# Stepwise redesign of a minibinder against a DUF1349 domain

## The target and its site

The target is a DUF1349 domain-containing protein from a Chloroflexota bacterium; the sequence used may be one domain of it. The binder is a minibinder of 94 residues. The structures and binding effects described here are all computed estimates, and only experiment could confirm them.

Target sequence: MAIVNKETRTIRTDHWQFLLEGDRSASWDVDDVGSQLTTGRAVSTLSGFVVGTGRLWGDTRVELEIHDQTPVLDRQGWDAVSEGEMTTRDQAVEIYAPETAGTNNVWRVALAPGQYRWALLAAGLDSVADDIGGVGDDWYRIIIWPGR

Starting design: SEILQRRIDEALEAVEENEAVQEFIERNGGGRYFFIPKNEEEFIDYQIQNRALILRALERRLEAADEPDEELEEEIEEIIEEIEELLEEVEELQ

Predicted starting complex, target first:
């Protein structure tokens, strides 16, 4: 039940998305992920996941919580909740927008390699007044905990 | 201003006239909302597409403004310069 690490950052997202990745060497089927994002809010890439945001671009608040055991997820008050699994191989996860992919300009958070579950919670989606113009206050919480 | 608007028009026209970028946009606009670039060439095309969309949105804000908005104009100028630099990178890969 304990949170081991909690960080909050504002990241500049682009093309209605940002990513969390735990294996820089991983490759995955971009077309498959893109298709699933059309219908969902977050989709697993096996070593991480991709989040579909409400705005084409903008400064986006992201909260990250790393727990040492399965949390109690309260879905009340959230606009969307997505869950999945991931197997990480790096000593960290990196959170970034597609434009900073593969660079050192990423939000890097220590996380031992292993099997994890994740949840993506979205809020403020109804505040998006102009998604292409970047107008809105949608924000996201990521929760990560050990898998089985 | 008329000078800034001309720069906006010229930048968007340059994107529309670039065959490589237009082929990329067509592939990725044909039924998908999201695209994650897989290589350096696609990454450059992706950045151009993104900035062109942003520039059109900022243009709408510029047109709607009742008074000059220096911050908006600076943002527009920055996006234009980035588009110009990226288009040069596309030409270097050709």
């Amino acid at each position: 039940m304990a949170i081991v690490n909690k960080e909050t950052r504002t990241i500049r997202t682009d093309h209605w998305q940002f990513l969390l990745e735990g294996d820089r060497s991983a490759s995955w089927d971009v077309d498959d992920v893109g298709s699933q994002l059309t219908t969902g809010r977050a989709v697993s890439t096996l070593s991480g996941f991709v989040v579909g945001t409400g705005r084409l671009w903008g400064d986006t608040r992201v909260e990250l919580e790393i727990h040492d055991q399965t949390p109690v997820l309260d879905r009340q008050g959230w606009d969307a909740v997505s869950e999945g699994e991931m197997t990480t191989r790096d000593q960290a996860v990196e959170i970034y927008a597609p434009e900073t992919a593969g660079t050192n300009n990423v939000w890097r958070v220590a996380l031992a390699p292993g099997q994890y579950r994740w949840a993506l919670l979205a809020a403020g989606l109804d505040s998006v007044a102009d998604d292409i113009g970047g107008v809105g206050d949608d924000w996201y919480r990521i929760i990560i905990w050990p898998g089985r | 201003s008329e000078i800034l608007q001309r720069r906006i028009d010229e930048a968007l026209e340059a994107v529309e006239e670039n065959e490589a970028v237009q082929e990329f946009i067509e592939r990725n606009g044909g039924g998908r909302y999201f695209f994650i670039p897989k290589n350096e060439e696609e990454f450059i095309d992706y950045q151009i597409q993104n900035r062109a969309l942003i520039l059109r949105a900022l243009e709408r804000r510029l047109e709607a403004a009742d008074e000059p908005d220096e911050e908006l104009e600076e943002e527009i100028e920055e996006i234009i310069e980035e588009i110009e630099e990226l288009l040069e990178e596309v030409e270097e890969l050709q």

The site on the target combines three kinds of surface. Aromatic residues (H15, W16, W28, W57) lie among aliphatic ones (V30, L37, L56, I132), and acidic residues (D14, D29, E99, D130, D131) are spread around them. The binder meets this surface with a loop, roughly residues 31 to 38, and with its third helix, roughly residues 43 to 61. In the starting model, the loop residues F35, I36 and K38 pack against V30. On the helix, Y46 hydrogen-bonds to D14, R51 forms a salt bridge with E99, I54 packs against W57, and R60 pairs with D130. Each trial below is compared with the current lead, which at first is the starting design.

## Trial 1: F43W/R51Q

Both replacements are on helix 3 of the binder, where F43 packs against the target's E99 and R51 forms a salt bridge with the same residue. The pair is disfavored by the calculation, and the starting design remains the current lead. Neither new side chain is placed with confidence. Glutamine carries no charge, so the loss of the pairing with E99 probably contributes, though the trial cannot separate the two changes.

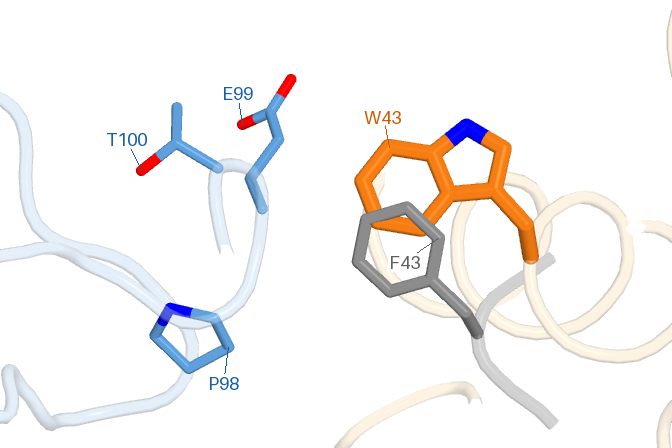
Close-up of F43W, with the old side chain in gray, the new one in orange and target residues P98, E99 and T100 in blue. In every panel, a dashed line is a polar contact in that particular model; the text goes by what most predictions agree on, which may be fewer bonds.

## Trial 2: I54V

I54, on helix 3, packs against the target's W57. Valine is also branched and nonpolar, but one carbon shorter. The calculation favors this single replacement, and V54 enters the current lead. V54 still packs against W57, while the salt bridge between R60 and D130 disappears from the model. The contacts therefore do not explain the gain; they show only that the smaller side chain is enough to keep the tryptophan covered.

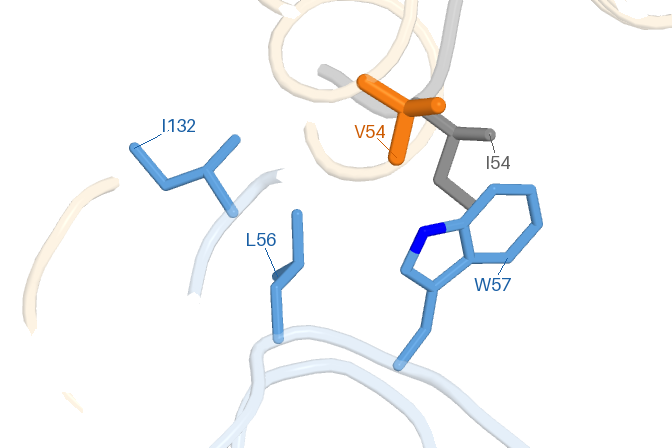
Close-up of I54V beside target residues L56, W57 and I132.

## Trial 3: G31D/F35E/L53F/I79T

Four replacements are made together. In the loop, G31 lies at the edge of H15, and the backbone of F35 hydrogen-bonds to Q17. On helix 3, L53 packs against L56; on helix 4, I79 makes slight contact with W57. The combination is strongly disfavored, and the lead is unchanged. F53 reaches H15 as well as L56, but T79 has no lasting contact and E35 sits close to D29. Repulsion between those two negative charges is a likely part of the cost, though the four effects cannot be told apart.

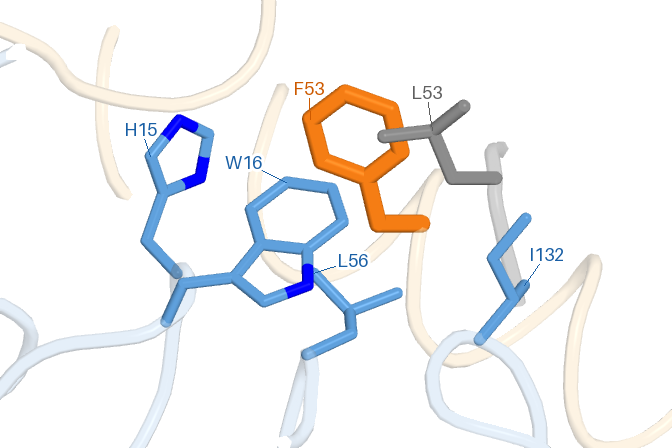
Close-up of L53F with target residues H15, W16, L56 and I132.

## Trial 4: E75I

E75, on helix 4, lies at the margin of the interface and makes only slight contact with W57. Isoleucine replaces its charge with a nonpolar side chain. Made alone, this replacement is strongly disfavored by the calculation, so E75 stays. I75 has no lasting contact with the target, and contacts are also lost at F34, F35 and N50, none of which was altered. Nothing at position 75 itself accounts for so large an effect.

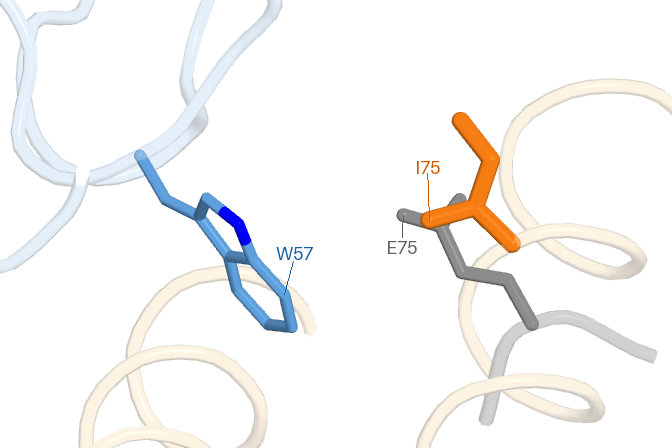
Close-up of E75I near target residue W57.

## Trial 5: R32Y/F34V/F43A/N50R

Two loop and two helix residues change here. R32 makes slight contact with W16, while F34 packs against G34, L37 and G52 of the target. F43 packs against E99, and N50 hydrogen-bonds to both H15 and E99. The set is disfavored by a wide margin, and none of it is kept. The model places none of the four new side chains confidently. Valine and alanine are much smaller than phenylalanine, so lost packing is a plausible cause, but no single replacement can be blamed.

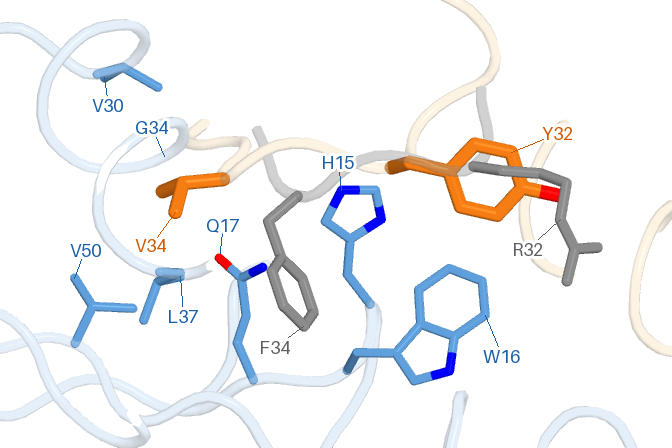
Close-up of F34V and R32Y with target residues H15, W16, Q17, V30, G34, L37 and V50.

## Trial 6: Q47K/L58F

Q47 packs against the target's E99 from helix 3. L58, further along the same helix, has no lasting contact. The two replacements together are favored by the calculation, and both K47 and F58 pass into the current lead. K47 still packs against E99, F58 now packs against W57, and P37 gains contact with P98. A positive charge beside an acidic residue is a reasonable source of predicted benefit, as is the new aromatic contact; the trial does not say which matters more.

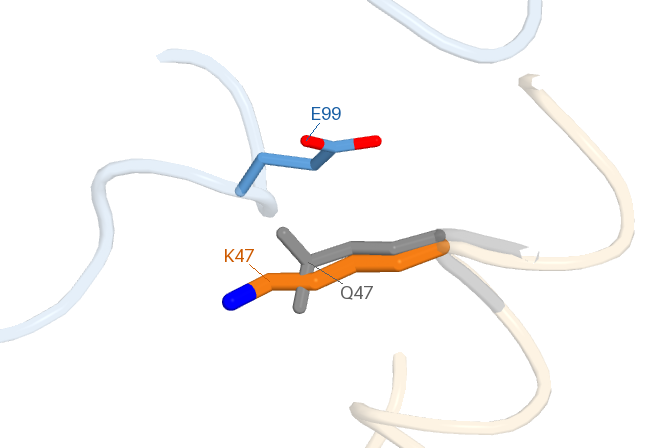
Close-up of Q47K beside target residue E99.

## Trial 7: F34G/R51Q

F34 packs against W16, G34 and L37 of the target, and R51 holds its salt bridge with E99. Glycine removes the first side chain entirely, and glutamine removes the second one's charge. Together they are strongly disfavored, leaving the lead as it was. Neither new residue has a confident position. The loss of packing at 34 and of charge at 51 could each contribute, and their shares remain unknown.

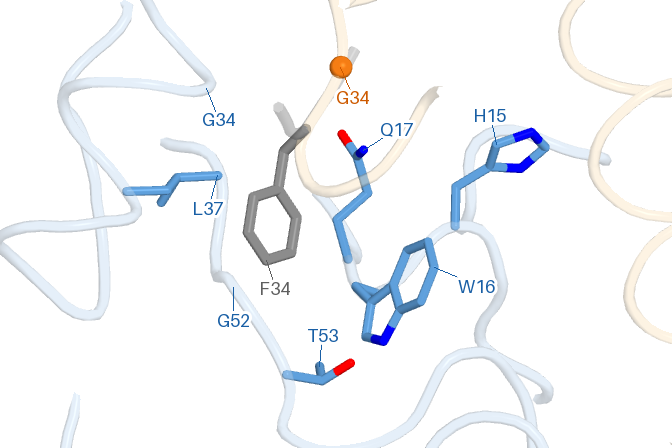
Close-up of F34G with target residues H15, W16, Q17, G34, L37, G52 and T53.

## Trial 8: K38Y/Q49T

In the current lead, the loop residue K38 forms a salt bridge with the target's D31, and Q49 on helix 3 touches H15 lightly. The calculation strongly disfavors replacing them with tyrosine and threonine, and neither is adopted. Y38 makes only slight contact with W28, and T49 has no lasting contact. Y46 also loses its hydrogen bond to Q17. The most direct inference is that tyrosine, being neutral, cannot replace lysine's pairing with an acidic residue, although Q49T changed too.

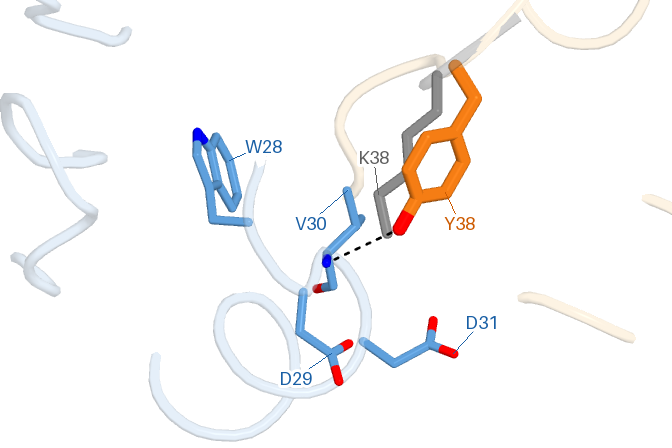
Close-up of K38Y with target residues W28, D29, V30 and D31.

## Trial 9: F43M/Q49D/A57R/F58L

All four replacements are on helix 3. F43 packs against P98 and E99, Q49 touches H15 lightly, A57 packs against I132, and F58 packs against W57. The last change returns position 58 to leucine. As a group they are favored, and all four enter the current lead. M43 keeps its contact with E99, D49 hydrogen-bonds to H15, and L58 packs against I132. R57 packs against L56 and I132 and forms a salt bridge with D131. That new pairing of opposite charges is a likely contributor, but the gain belongs to the group.

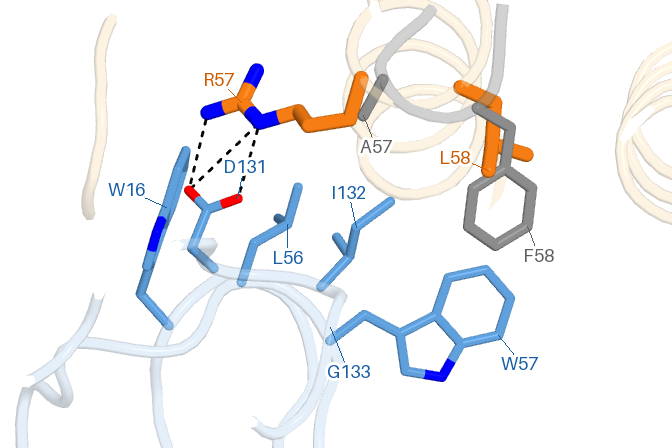
Close-up of A57R and F58L with target residues W16, L56, W57, D131, I132 and G133.

## Trial 10: R32P/F34V

R32 packs against W16 and hydrogen-bonds to the backbone of T53, but its charge lies close to that of the target's R41. F34 now makes only light contact with H15, Q17, V33 and G34. The calculation neither favors nor disfavors the pair, so the lead keeps R32 and F34. P32 still packs against W16, and its backbone hydrogen-bonds to H15; V34 packs against H15, and its backbone bonds to Q17. Losing the arginine's hydrogen bond may be offset by removing its like charge from R41.

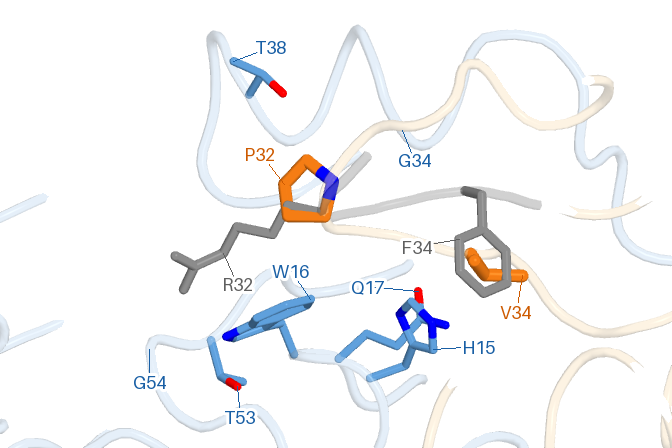
Close-up of F34V and R32P with target residues H15, W16, Q17, G34, T38, T53 and G54.

## Trial 11: K47Y/L53Y

K47 packs against E99, and L53 packs against H15, W16 and L56. Tyrosine at both positions is strongly disfavored by the calculation, and both original residues stay. Neither tyrosine has a confident position. Losing the positive charge beside E99 is one plausible cause; the larger, more polar ring at 53 may be another.

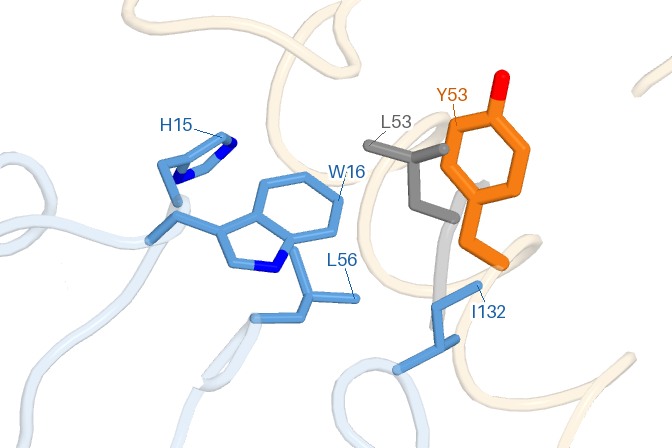
Close-up of L53Y with target residues H15, W16, L56 and I132.

## Trial 12: N28H/R32P

N28, on helix 2, has no lasting contact with the target, and R32 is as described in trial 10. The calculated effect of the two replacements is close to neutral, and the lead does not change. H28 also remains without contact, while P32 keeps its packing against W16. Keeping that contact probably helps proline to be tolerated here.

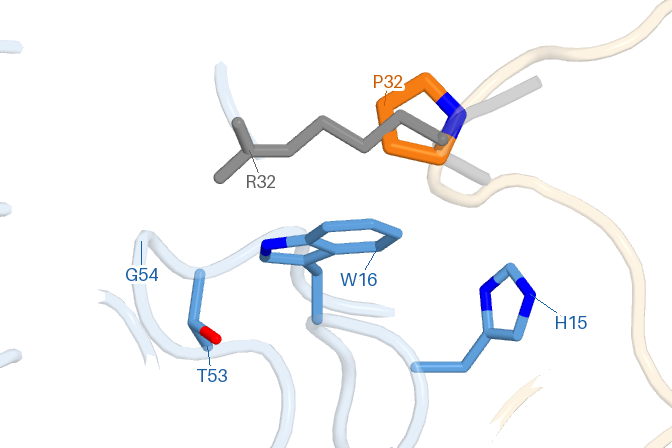
Close-up of R32P with target residues H15, W16, T53 and G54.

## Trial 13: L53K

L53 packs against H15, W16 and L56 from the middle of helix 3. Lysine is tested there alone, and the calculation finds almost no difference, so leucine is retained. K53 still packs against W16 and L56 but not H15, and N50 gains a hydrogen bond to E99. The long hydrocarbon part of lysine can presumably cover much of the surface that leucine covers.

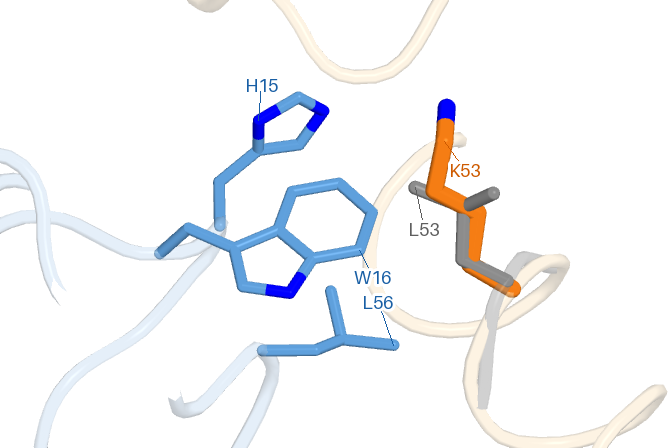
Close-up of L53K with target residues H15, W16 and L56.

## Trial 14: N50R/V54S/L58I/R61Y

N50 hydrogen-bonds to the backbone of H15, and V54 packs against L56, W57 and I132. L58 also packs against I132, while R61 forms a salt bridge with D130. Replacing all four is strongly disfavored, and the current lead stands. None of the new side chains is confidently placed. Serine is small and polar, a poor substitute for valine on a nonpolar patch, but the other three changes may matter as much.

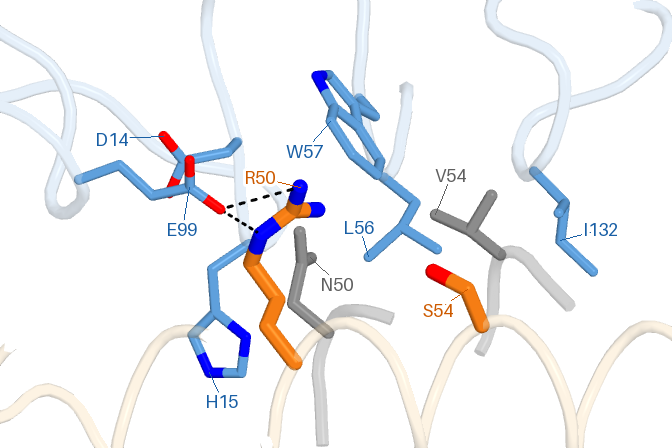
Close-up of N50R and V54S with target residues D14, H15, L56, W57, E99 and I132.

## Trial 15: F34Y/F35N

Both replacements are in the loop. F34 makes light contact with H15, Q17, V33 and G34, and F35 has no lasting contact in the current lead. The pair is favored by the calculation, and Y34 and N35 are carried forward. Y34 packs against H15, and its backbone hydrogen-bonds to Q17. N35 packs against D29 and V33, and its side chain hydrogen-bonds to the backbone of V30. A polar, uncharged residue probably suits position 35 because it can form that bond without bringing a negative charge to D29.

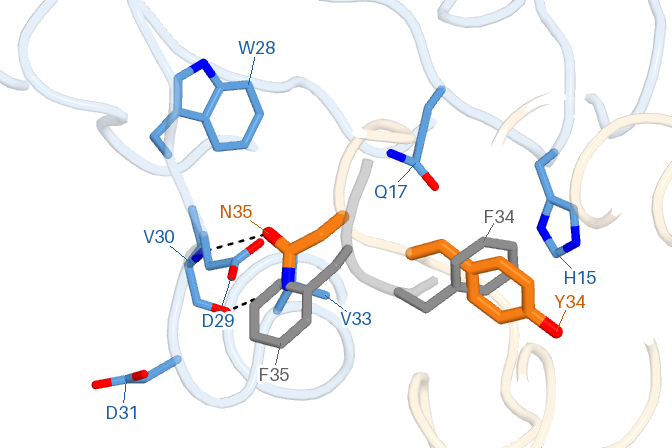
Close-up of F34Y and F35N with target residues H15, Q17, W28, D29, V30, D31 and V33.

## The final design

The lead after trial 15 is the best design overall, and it is predicted to be far better than the starting design. It differs from the start by F34Y, F35N, F43M, Q47K, Q49D, I54V and A57R.

Final design: SEILQRRIDEALEAVEENEAVQEFIERNGGGRYYNIPKNEEEMIDYKIDNRALVLRRLERRLEAADEPDEELEEEIEEIIEEIEELLEEVEELQ

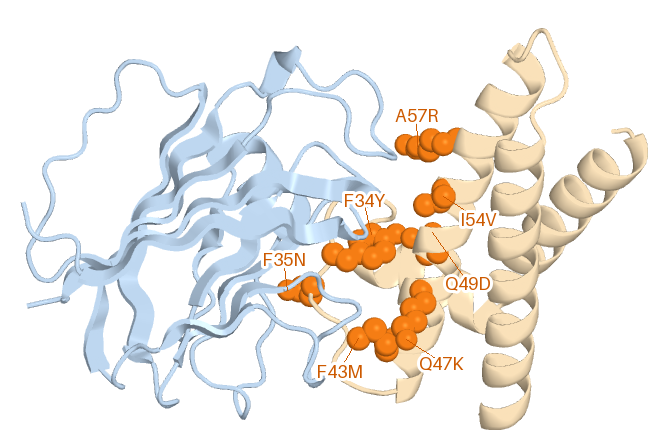
The whole final complex, with the target in pale blue, the binder in pale orange and the side chains that differ from the start as orange spheres.

## What this target wants from a binder

The predictions favor a binder that covers the nonpolar patch and places positive charge opposite the acidic residues around it. On helix 3, positions 53, 54 and 58 face W16, L56, W57 and I132. Valine at 54 is the clearest single gain, leucine serves at 58, and position 53 accepts leucine or lysine about equally; aromatic residues at 53 appear only in disfavored groups.

Around the patch, the modelled salt bridges join K38 to D29, R51 to E99, R57 to D131 and R61 to D130, while K47 packs against E99. Neutral replacements at 38, 47, 51 and 61 were all disfavored, though always in company. D49 is the exception in sign, since its partner is H15 rather than an acid.

In the loop, position 34 does best with tyrosine, tolerates valine in one pairing, and fares badly in the trial with glycine. Position 35 suits asparagine, whereas glutamate near D29 is best avoided. Position 32 accepts arginine or proline. N50 is best left alone, as arginine there appears only in strongly disfavored sets. E75 should also stay, for although it hardly meets the target, its replacement by isoleucine alone carries a large predicted cost that the contacts do not explain.